User: What is the target, and how does the starting design sit on it?

Target sequence: MTSVRRVSSLDLNNSHPHSVISYIGGKSQLIPNIVPIITYAANTYGLSKYYELCGGGARMLLNMPVTLFEHRVYNDLDLGLCKLFACLGDKRYLYDLMALLEDLGCSEEVFLQAKHAREFETRMLARGRVECELDRVLAAAYTFILAMQSRAADMNTFDNNRVRDRKRLRSYFKRVHQLDRFFPTLKDVEITHGDCLELLDWVGSRGDSFAYIDPPYIPDSMVNENHYGERSWVLEDHVNLVNKLLFTNMKVALSGYDNDCYDRLIKAGWQRLYLKNVHVSSSASGRRKQEYIWINFPIPYSLIEEVSLIDYIEY

Starting binder: MPYYPGAKDGNAVPIRFSVEKVFYYALRKGNRATLYEEKDGEKKLLSSEKVPPTYKSIFEFLEKYFE

Predicted starting complex, target first:
């Protein structure tokens, strides 16, 4: 590190979003749309605290100025993700994690070791009375391996192209060797492990806080009885979220695909923004659904033009 | 120093974990899985069994032990 910056060691003017891992449901394409909205709210309302309630790949946290909020919280239900981001923000474990990842390498054997290790932890915890945890550095390494060595970041299926393509293999180790670049951003982030709806109950009355919420969903290609950390929501979960959001004192940005239960937010005075620059790609099932964001605070028209397609749907 | 030195160099990956605040160290070498309790830097042998030489077998061994 050749210079010290109060914003971040990461170059926030880079058009390519910063990320630690690939993550299913990640919102990297939406960072140029969402981070300006978060920034506006923080400055306009003098907010001091930020919550990434369904943290995942930590997309917004990694791409905002570290000085924007006095306190930043990453929360996720996946203990392995929590341990990964905690290790990256802690010099006691950061270099042990990087060394372990280098030594483990990239192979189907290592991927399956990681998969079986997380399955073991899950089965032990499911026995109800047994508090069982993998060592934090080991759990962090295996979580990174599952995310980065899997097909489409599904954490389930080893991607043979990682080892058969020299450029992809080299890119994997380049990522491992650069993991310490995230320390300045993550060192002051509080990591919590829990249900985002429960955390919202605990903090939802705070008037000094911003919450970004990207709830889990069921992707078309993802149903697996053995999938560690399966956290897809059903309609009832979305209804519960809406019930809590109707009474929150936080400033909130909720991202996701349209859901009829979110119409209640609109009736309560929330705005829905049609996010621009979202790439619509075809899949086996056809077009992907359009991404939206719901916010409970007004923004100036110039910001809407910057981050949104004005309420217009084209076929 | 790496917490898991030599993981790639022909040693089985040591599995460190805790159950109810008790710390354990387990590893597989070839056809033998071994479990230790780890306390104050010392390892006390708890179990050692023949297992298939697969990446899955150590976890099956551990699940059996904690059954």
């Amino acid at each position: 590190m050749t210079s010290v910056r109060r914003v971040s060691s990461l170059d926030l003017n880079n058009s390519h979003p910063h990320s630690v891992i690939s993550y299913i449901g990640g919102k990297s394409q939406l960072i140029p749309n969402i981070v300006p909205i978060i920034t506006y709210a923080a400055n306009t309302y003098g907010l001091s605290k930020y919550y990434e309630l369904c943290g995942g790949g930590a997309r917004m946290l990694l791409n905002m100025p570290v000085t924007l909020f006095e306190h930043r919280v990453y929360n996720d239900l996946d203990l392995g993700l929590c341990k990964l981001f905690a290790c990256l923000g802690d010099k006691r474990y950061l270099y042990d994690l990087m060394a372990l990842l280098e030594d483990l390498g990239c192979s189907e054997e290592v991927f399956l070791q990681a998969k079986h290790a997380r399955e073991f932890e899950t089965r032990m915890l499911a026995r109800g009375r047994v508090e069982c945890e993998l060592d934090r550095v080991l759990a962090a390494a295996y979580t990174f391996i599952l995310a980065m060595q899997s097909r489409a970041a599904d954490m389930n299926t080893f991607d043979n192209n990682r080892v058969r393509d020299r450029k992809r293999l080299r890119s994997y180790f380049k990522r491992v060797h650069q993991l310490d670049r995230f320390f300045p951003t993550l060192k002051d982030v509080e990591i919590t492990h829990g249900d985002c709806l429960e955390l919202l109950d605990w903090v939802g009355s705070r008037g000094d806080s911003f919450a970004y919420i990207d709830p889990p969903y069921i992707p078309d290609s993802m149903v697996n009885e053995n999938h560690y950390g399966e956290r897809s929501w059903v309609l009832e979960d979305h209804v519960n979220l809406v019930n809590k959001l109707l009474f929150t004192n936080m400033k909130v940005a909720l991202s996701g695909y349209d859901n009829d239960c979110y119409d209640r937010l609109i009736k309560a005075g929330w705005q829905r923004l049609y996010l621009k620059n979202v790439h619509v790609s075809s899949s086996a099932s056809g077009r992907r659904k359009q991404e939206y964001i719901w916010i409970n605070f007004p923004i100036p028209y110039s910001l809407i033009e910057e981050v949104s397609l004005i309420d217009y749907i084209e076929y | 120093m790496p917490y898991y030195p030599g993981a790639k160099d022909g040693n089985a990956v040591p599995i460190r974990f805790s159950v109810e605040k008790v710390f354990y160290y387990a590893l597989r070498k070839g056809n033998r899985a071994t479990l230790y309790e780890e306390k104050d830097g010392e390892k006390k042998l708890l179990s050692s069994e023949k297992v298939p030489p697969t990446y899955k077998s150590i976890f099956e061994f551990l699940e059996k032990y904690f059954e």

Reply: The target is an adenine-specific DNA methyltransferase from Paenibacillaceae, possibly one domain of it, and the binder is a 67-residue minibinder. Nothing here is measured in a lab: the structures are computed, and each effect is judged by how a structure prediction model rates the interface.

The binder's first strand pairs with a short target strand, with backbone hydrogen bonds from binder R16, S18 and E20 to target D135, E133 and E131. The binder's helix lies against a target helix, setting F59, L62 and E63 around target F120, which F17 reaches from the strand. Near the binder's N-terminus, Y3 and Y4 both hydrogen-bond to target D135.

User: What happens with S18→A and E67→K in the binder?

Reply: This variant scores below the start, and the model cannot place it reliably. S18 pairs with target E133 through its backbone, which alanine could also do, though alanine favors strands less. E67, at the C-terminus, grazes target R127, where lysine would bring like charges together. Either mutation could be responsible.

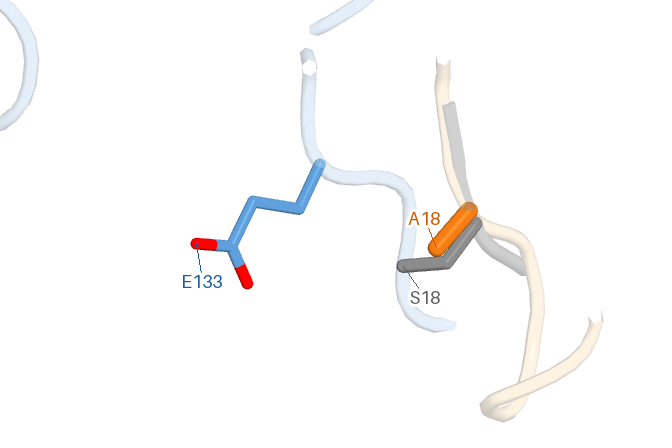
Binder S18→A beside target E133, with the old side chain in gray, the new one in orange and target residues in blue. Throughout, dashed lines are the polar contacts of just the one model drawn; a bond that most other predictions lack is treated as absent in the text.

User: And V13→T with K56→E?

Reply: Predicted binding is essentially unchanged. On the first strand, threonine is about valine's size and keeps the contact with target L104, while its backbone gains a hydrogen bond to Q113. Binder residue 56 stays against target H116, and a salt bridge appears between binder K8 and target D103. The added contacts bring no net benefit, so the start remains the best design so far.

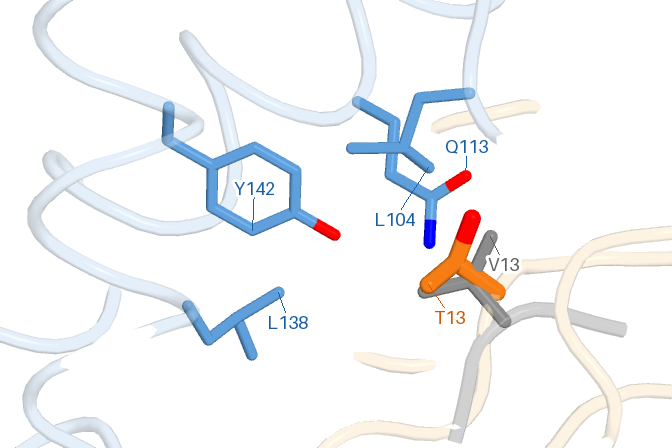
Binder V13→T with target L104, Q113, L138 and Y142.

User: What about K56→E alone?

Reply: It scores level with the start and is not adopted. Lysine and glutamate both rest against target H116 from the binder's helix, which suggests that this contact cares little about charge.

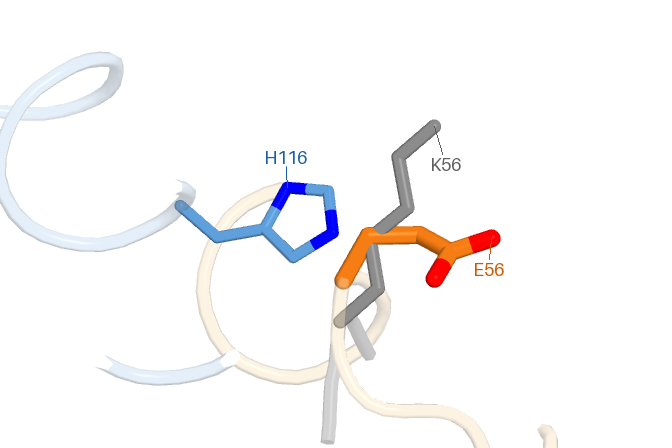
Binder K56→E next to target H116.

User: Suppose Y3→R accompanies K56→E.

Reply: The variant outperforms the start in silico. Y3 contacts only target D135, whereas R3 forms salt bridges with both D96 and D135 and lies against Y93 and V137. Binder Y55 also picks up target Q113. Since K56→E alone is neutral, the gain points to arginine, whose long, positive side chain seems well suited to spanning two aspartates. Both mutations carry forward.

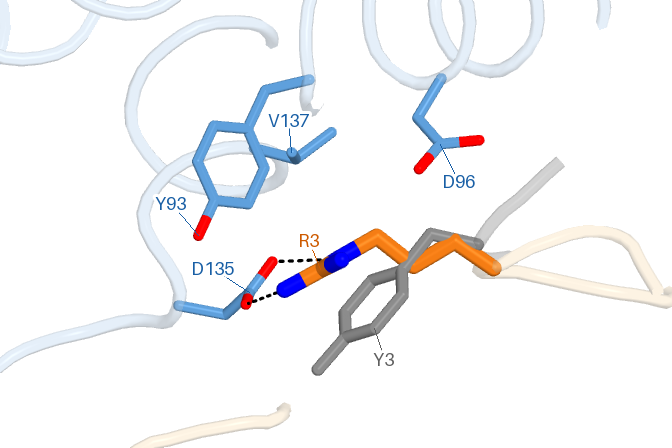
Binder Y3→R among target Y93, D96, D135 and V137.

User: How do Y55→H and F59→V fare?

Reply: Predicted binding is sharply reduced, and no dependable pose emerges. Y55, just before the binder's helix, touches target E109, L112 and Q113, while F59 covers H116, A117 and F120. Valine is much smaller than phenylalanine and less comfortable in a helix, so it may leave that patch unfilled, but its effect cannot be separated from the histidine's.

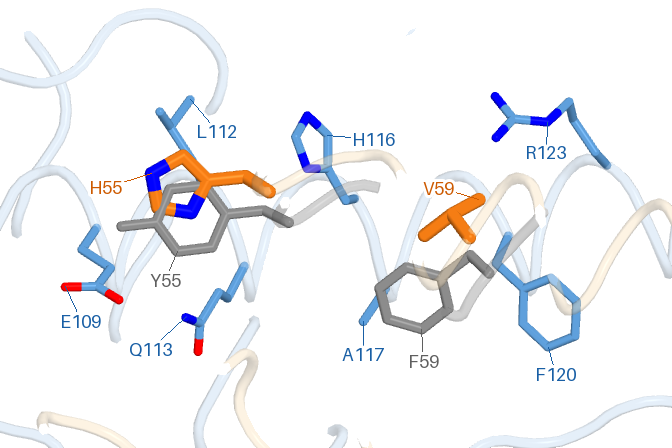
Binder Y55→H and F59→V with target E109, L112, Q113, H116, A117, F120 and R123.

User: What do F17→W and E63→Q do?

Reply: They score far below the best design so far, with the binder's position left uncertain. F17 fits against target F120 and L134, where tryptophan may be too bulky. On the helix, E63 forms salt bridges with target R123 and R127, which neutral glutamine cannot do. Both are plausible costs.

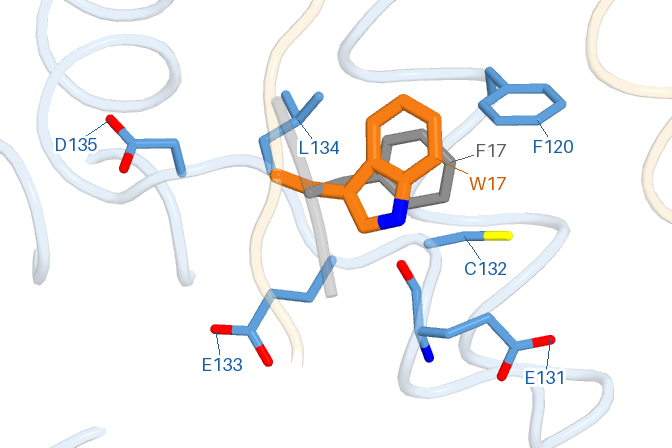
Binder F17→W with target F120 and E131 through D135.

User: And I15→V with S18→P?

Reply: This pair underperforms badly in silico. I15 loses target L138 on becoming valine, and position 18 loses its backbone bond to E133. Proline has no amide hydrogen to donate, so it probably disrupts the strand pairing. Binder R3 also leaves target Y93 and V137, and new contacts from E63 and F66 do not compensate.

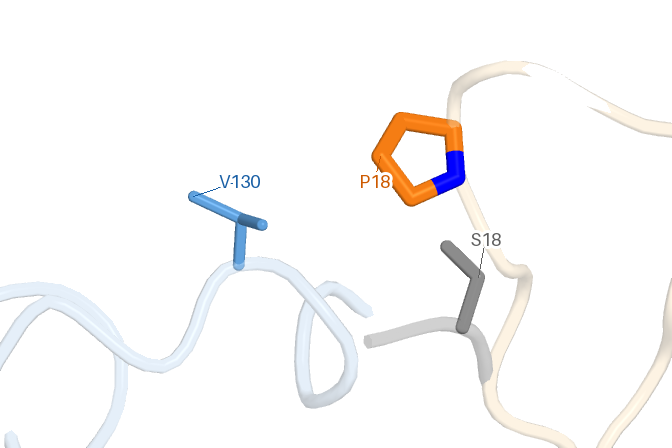
Binder S18→P with target V130, the old binder laid onto the new pose.

User: What comes of F17→D and E67→L?

Reply: Predicted binding falls steeply. The pose shifts, and D17 sits by target E131 and C132, close to a like charge and away from the hydrophobic F120 and L134. L67 now lies against target F120, R123 and M124, but binder R3 loses its close fit with D96 and V137, and Y4 leaves L138. Putting a charge in place of the central ring is the likelier cause, though it is not tested alone.

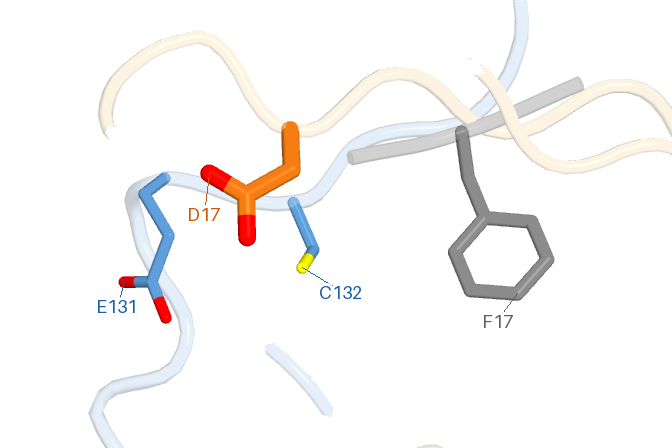
Binder F17→D with target E131 and C132, the old binder laid onto the new pose.

User: What about R3→Y together with Y4→F?

Reply: The variant scores below the best design so far. Y3 touches target D96, D135 and V137 and hydrogen-bonds to D135, but both salt bridges are gone. F4 keeps target L100 and L138 yet lacks the hydroxyl that bonds to D135. The result fits the earlier preference for arginine at position 3, leaving the hydroxyl's own worth uncertain.

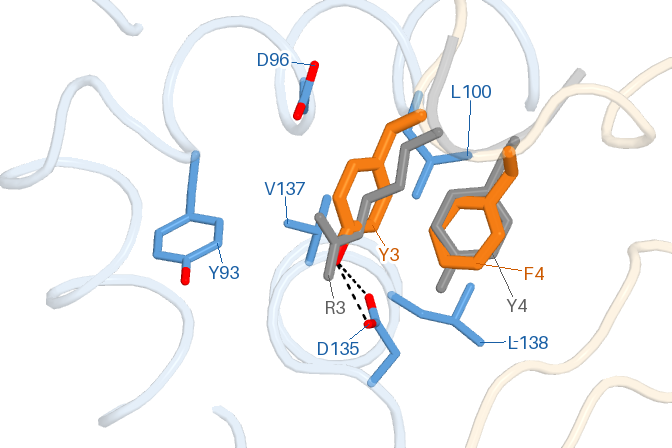
Binder R3→Y and Y4→F with target Y93, D96, L100, D135, V137 and L138.

User: How does G10→W with I15→V turn out?

Reply: There is a large drop in predicted binding. The loop residue G10 makes a backbone hydrogen bond to target Q113, which W10 trades for contact with E109. The shorter V15 only brushes target L134 and L138, and binder Y55 loses Q113. The loop may need glycine's flexibility, or the strand isoleucine's reach; both variants with V15 do poorly, but each carries another mutation.

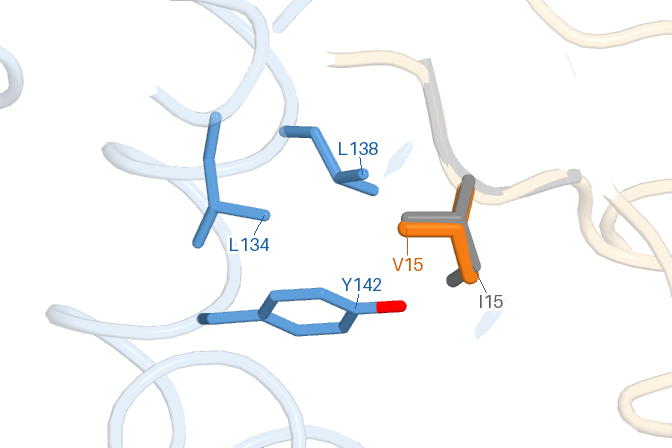
Binder I15→V with target L134, L138 and Y142.

User: And P14→V with F17→W?

Reply: In silico this falls far below the best design so far, and the model finds no convincing placement. P14, on the first strand, has only a glancing contact with target L138, while F17 sits against F120 and L134. A second poor result with W17 strengthens the suspicion of crowding there, without proving it.

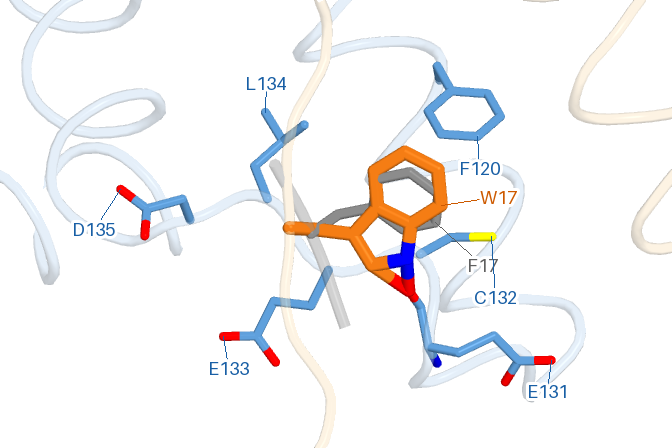
Binder F17→W with target F120, E131, C132, E133, L134 and D135.

User: What happens with R3→K and F59→W?

Reply: Predicted binding is greatly reduced. K3 keeps the positive charge but holds no stable contact, perhaps because it lacks arginine's broad guanidinium group for bridging target D96 and D135. W59 retains target H116, A117 and F120 and adds L134, while binder Y55 loses L112, so the larger ring may nudge the helix. The blame cannot be divided.

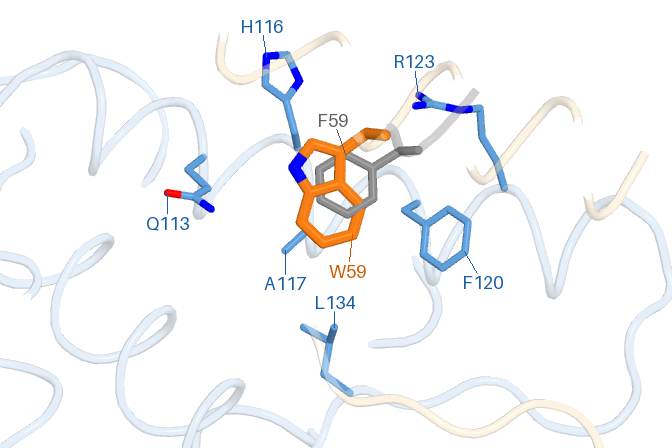
Binder F59→W with target Q113, H116, A117, F120, R123 and L134.

User: What does Y55→P do?

Reply: It scores above the best design so far and is kept. Proline still touches target L112 and Q113, though here it gives up tyrosine's contact with E109. The contacts do not explain the gain. One possibility is that proline stiffens the backbone leading into the binder's helix.

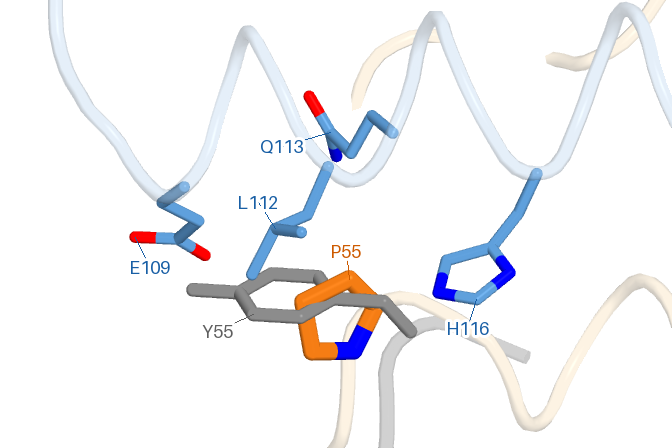
Binder Y55→P with target E109, L112, Q113 and H116.

User: And P14→Q with K39→E?

Reply: Predicted binding is improved, and both mutations are kept. Q14 skims target L138, as proline does, and now Y142 too, while position 39 on the third strand has no lasting target contact either way. Elsewhere, binder D9 gains a backbone hydrogen bond with target D103, and V13 moves from L104 to Q113. Removing proline may let the neighboring loop settle differently, but neither mutation is isolated.

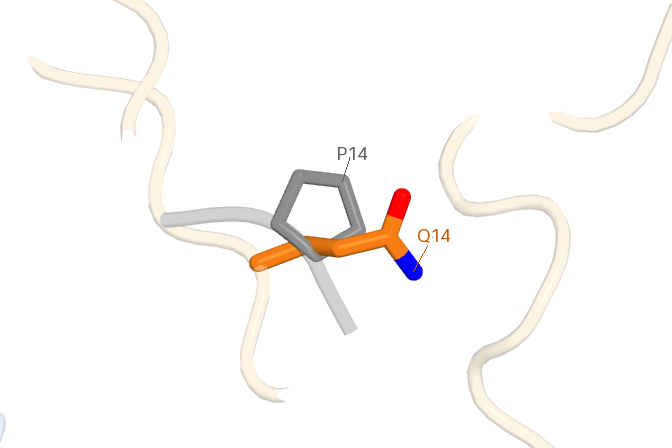
Binder P14→Q, with no target residue close enough to be drawn.

User: Which design is best overall?

Reply: That last variant, which carries Y3→R, P14→Q, K39→E, Y55→P and K56→E. It scores far above the start, with a confidently predicted interface.

Final binder: MPRYPGAKDGNAVQIRFSVEKVFYYALRKGNRATLYEEEDGEKKLLSSEKVPPTPESIFEFLEKYFE

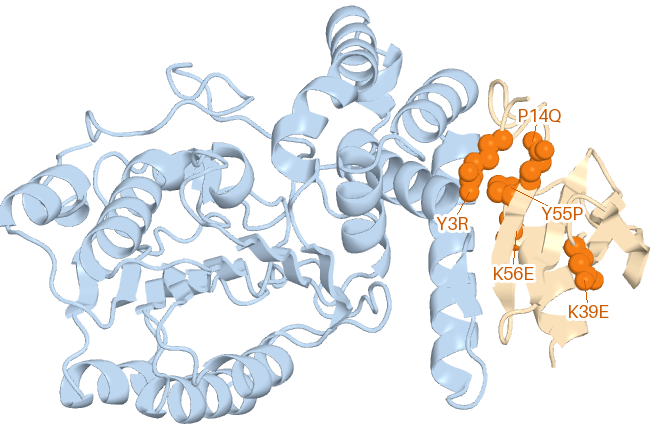
The whole final complex, target in pale blue and binder in pale orange, with side chains that differ from the start as orange spheres.

User: So what does this target want from a binder?

Reply: The predictions favor a strand whose backbone at binder positions 16, 18 and 20 pairs with target D135, E133 and E131. They favor hydrophobic side chains alongside it: I15 on target L138, and phenylalanines at 17 and 59 around target F120. At the edges, the best design has R3 bridging target D96 and D135, Y4 against L100 and L138, and E63 paired with R123. Arginine at 3 and proline at 55 have the clearest individual support, while position 56 accepts either charge.

The predictions disfavor variants with proline at 18, tryptophan or aspartate at 17, valine or tryptophan at 59, valine at 15, tryptophan at 10, or lysine at 3. Each of these comes paired with another mutation, so they are cautions rather than firm rules.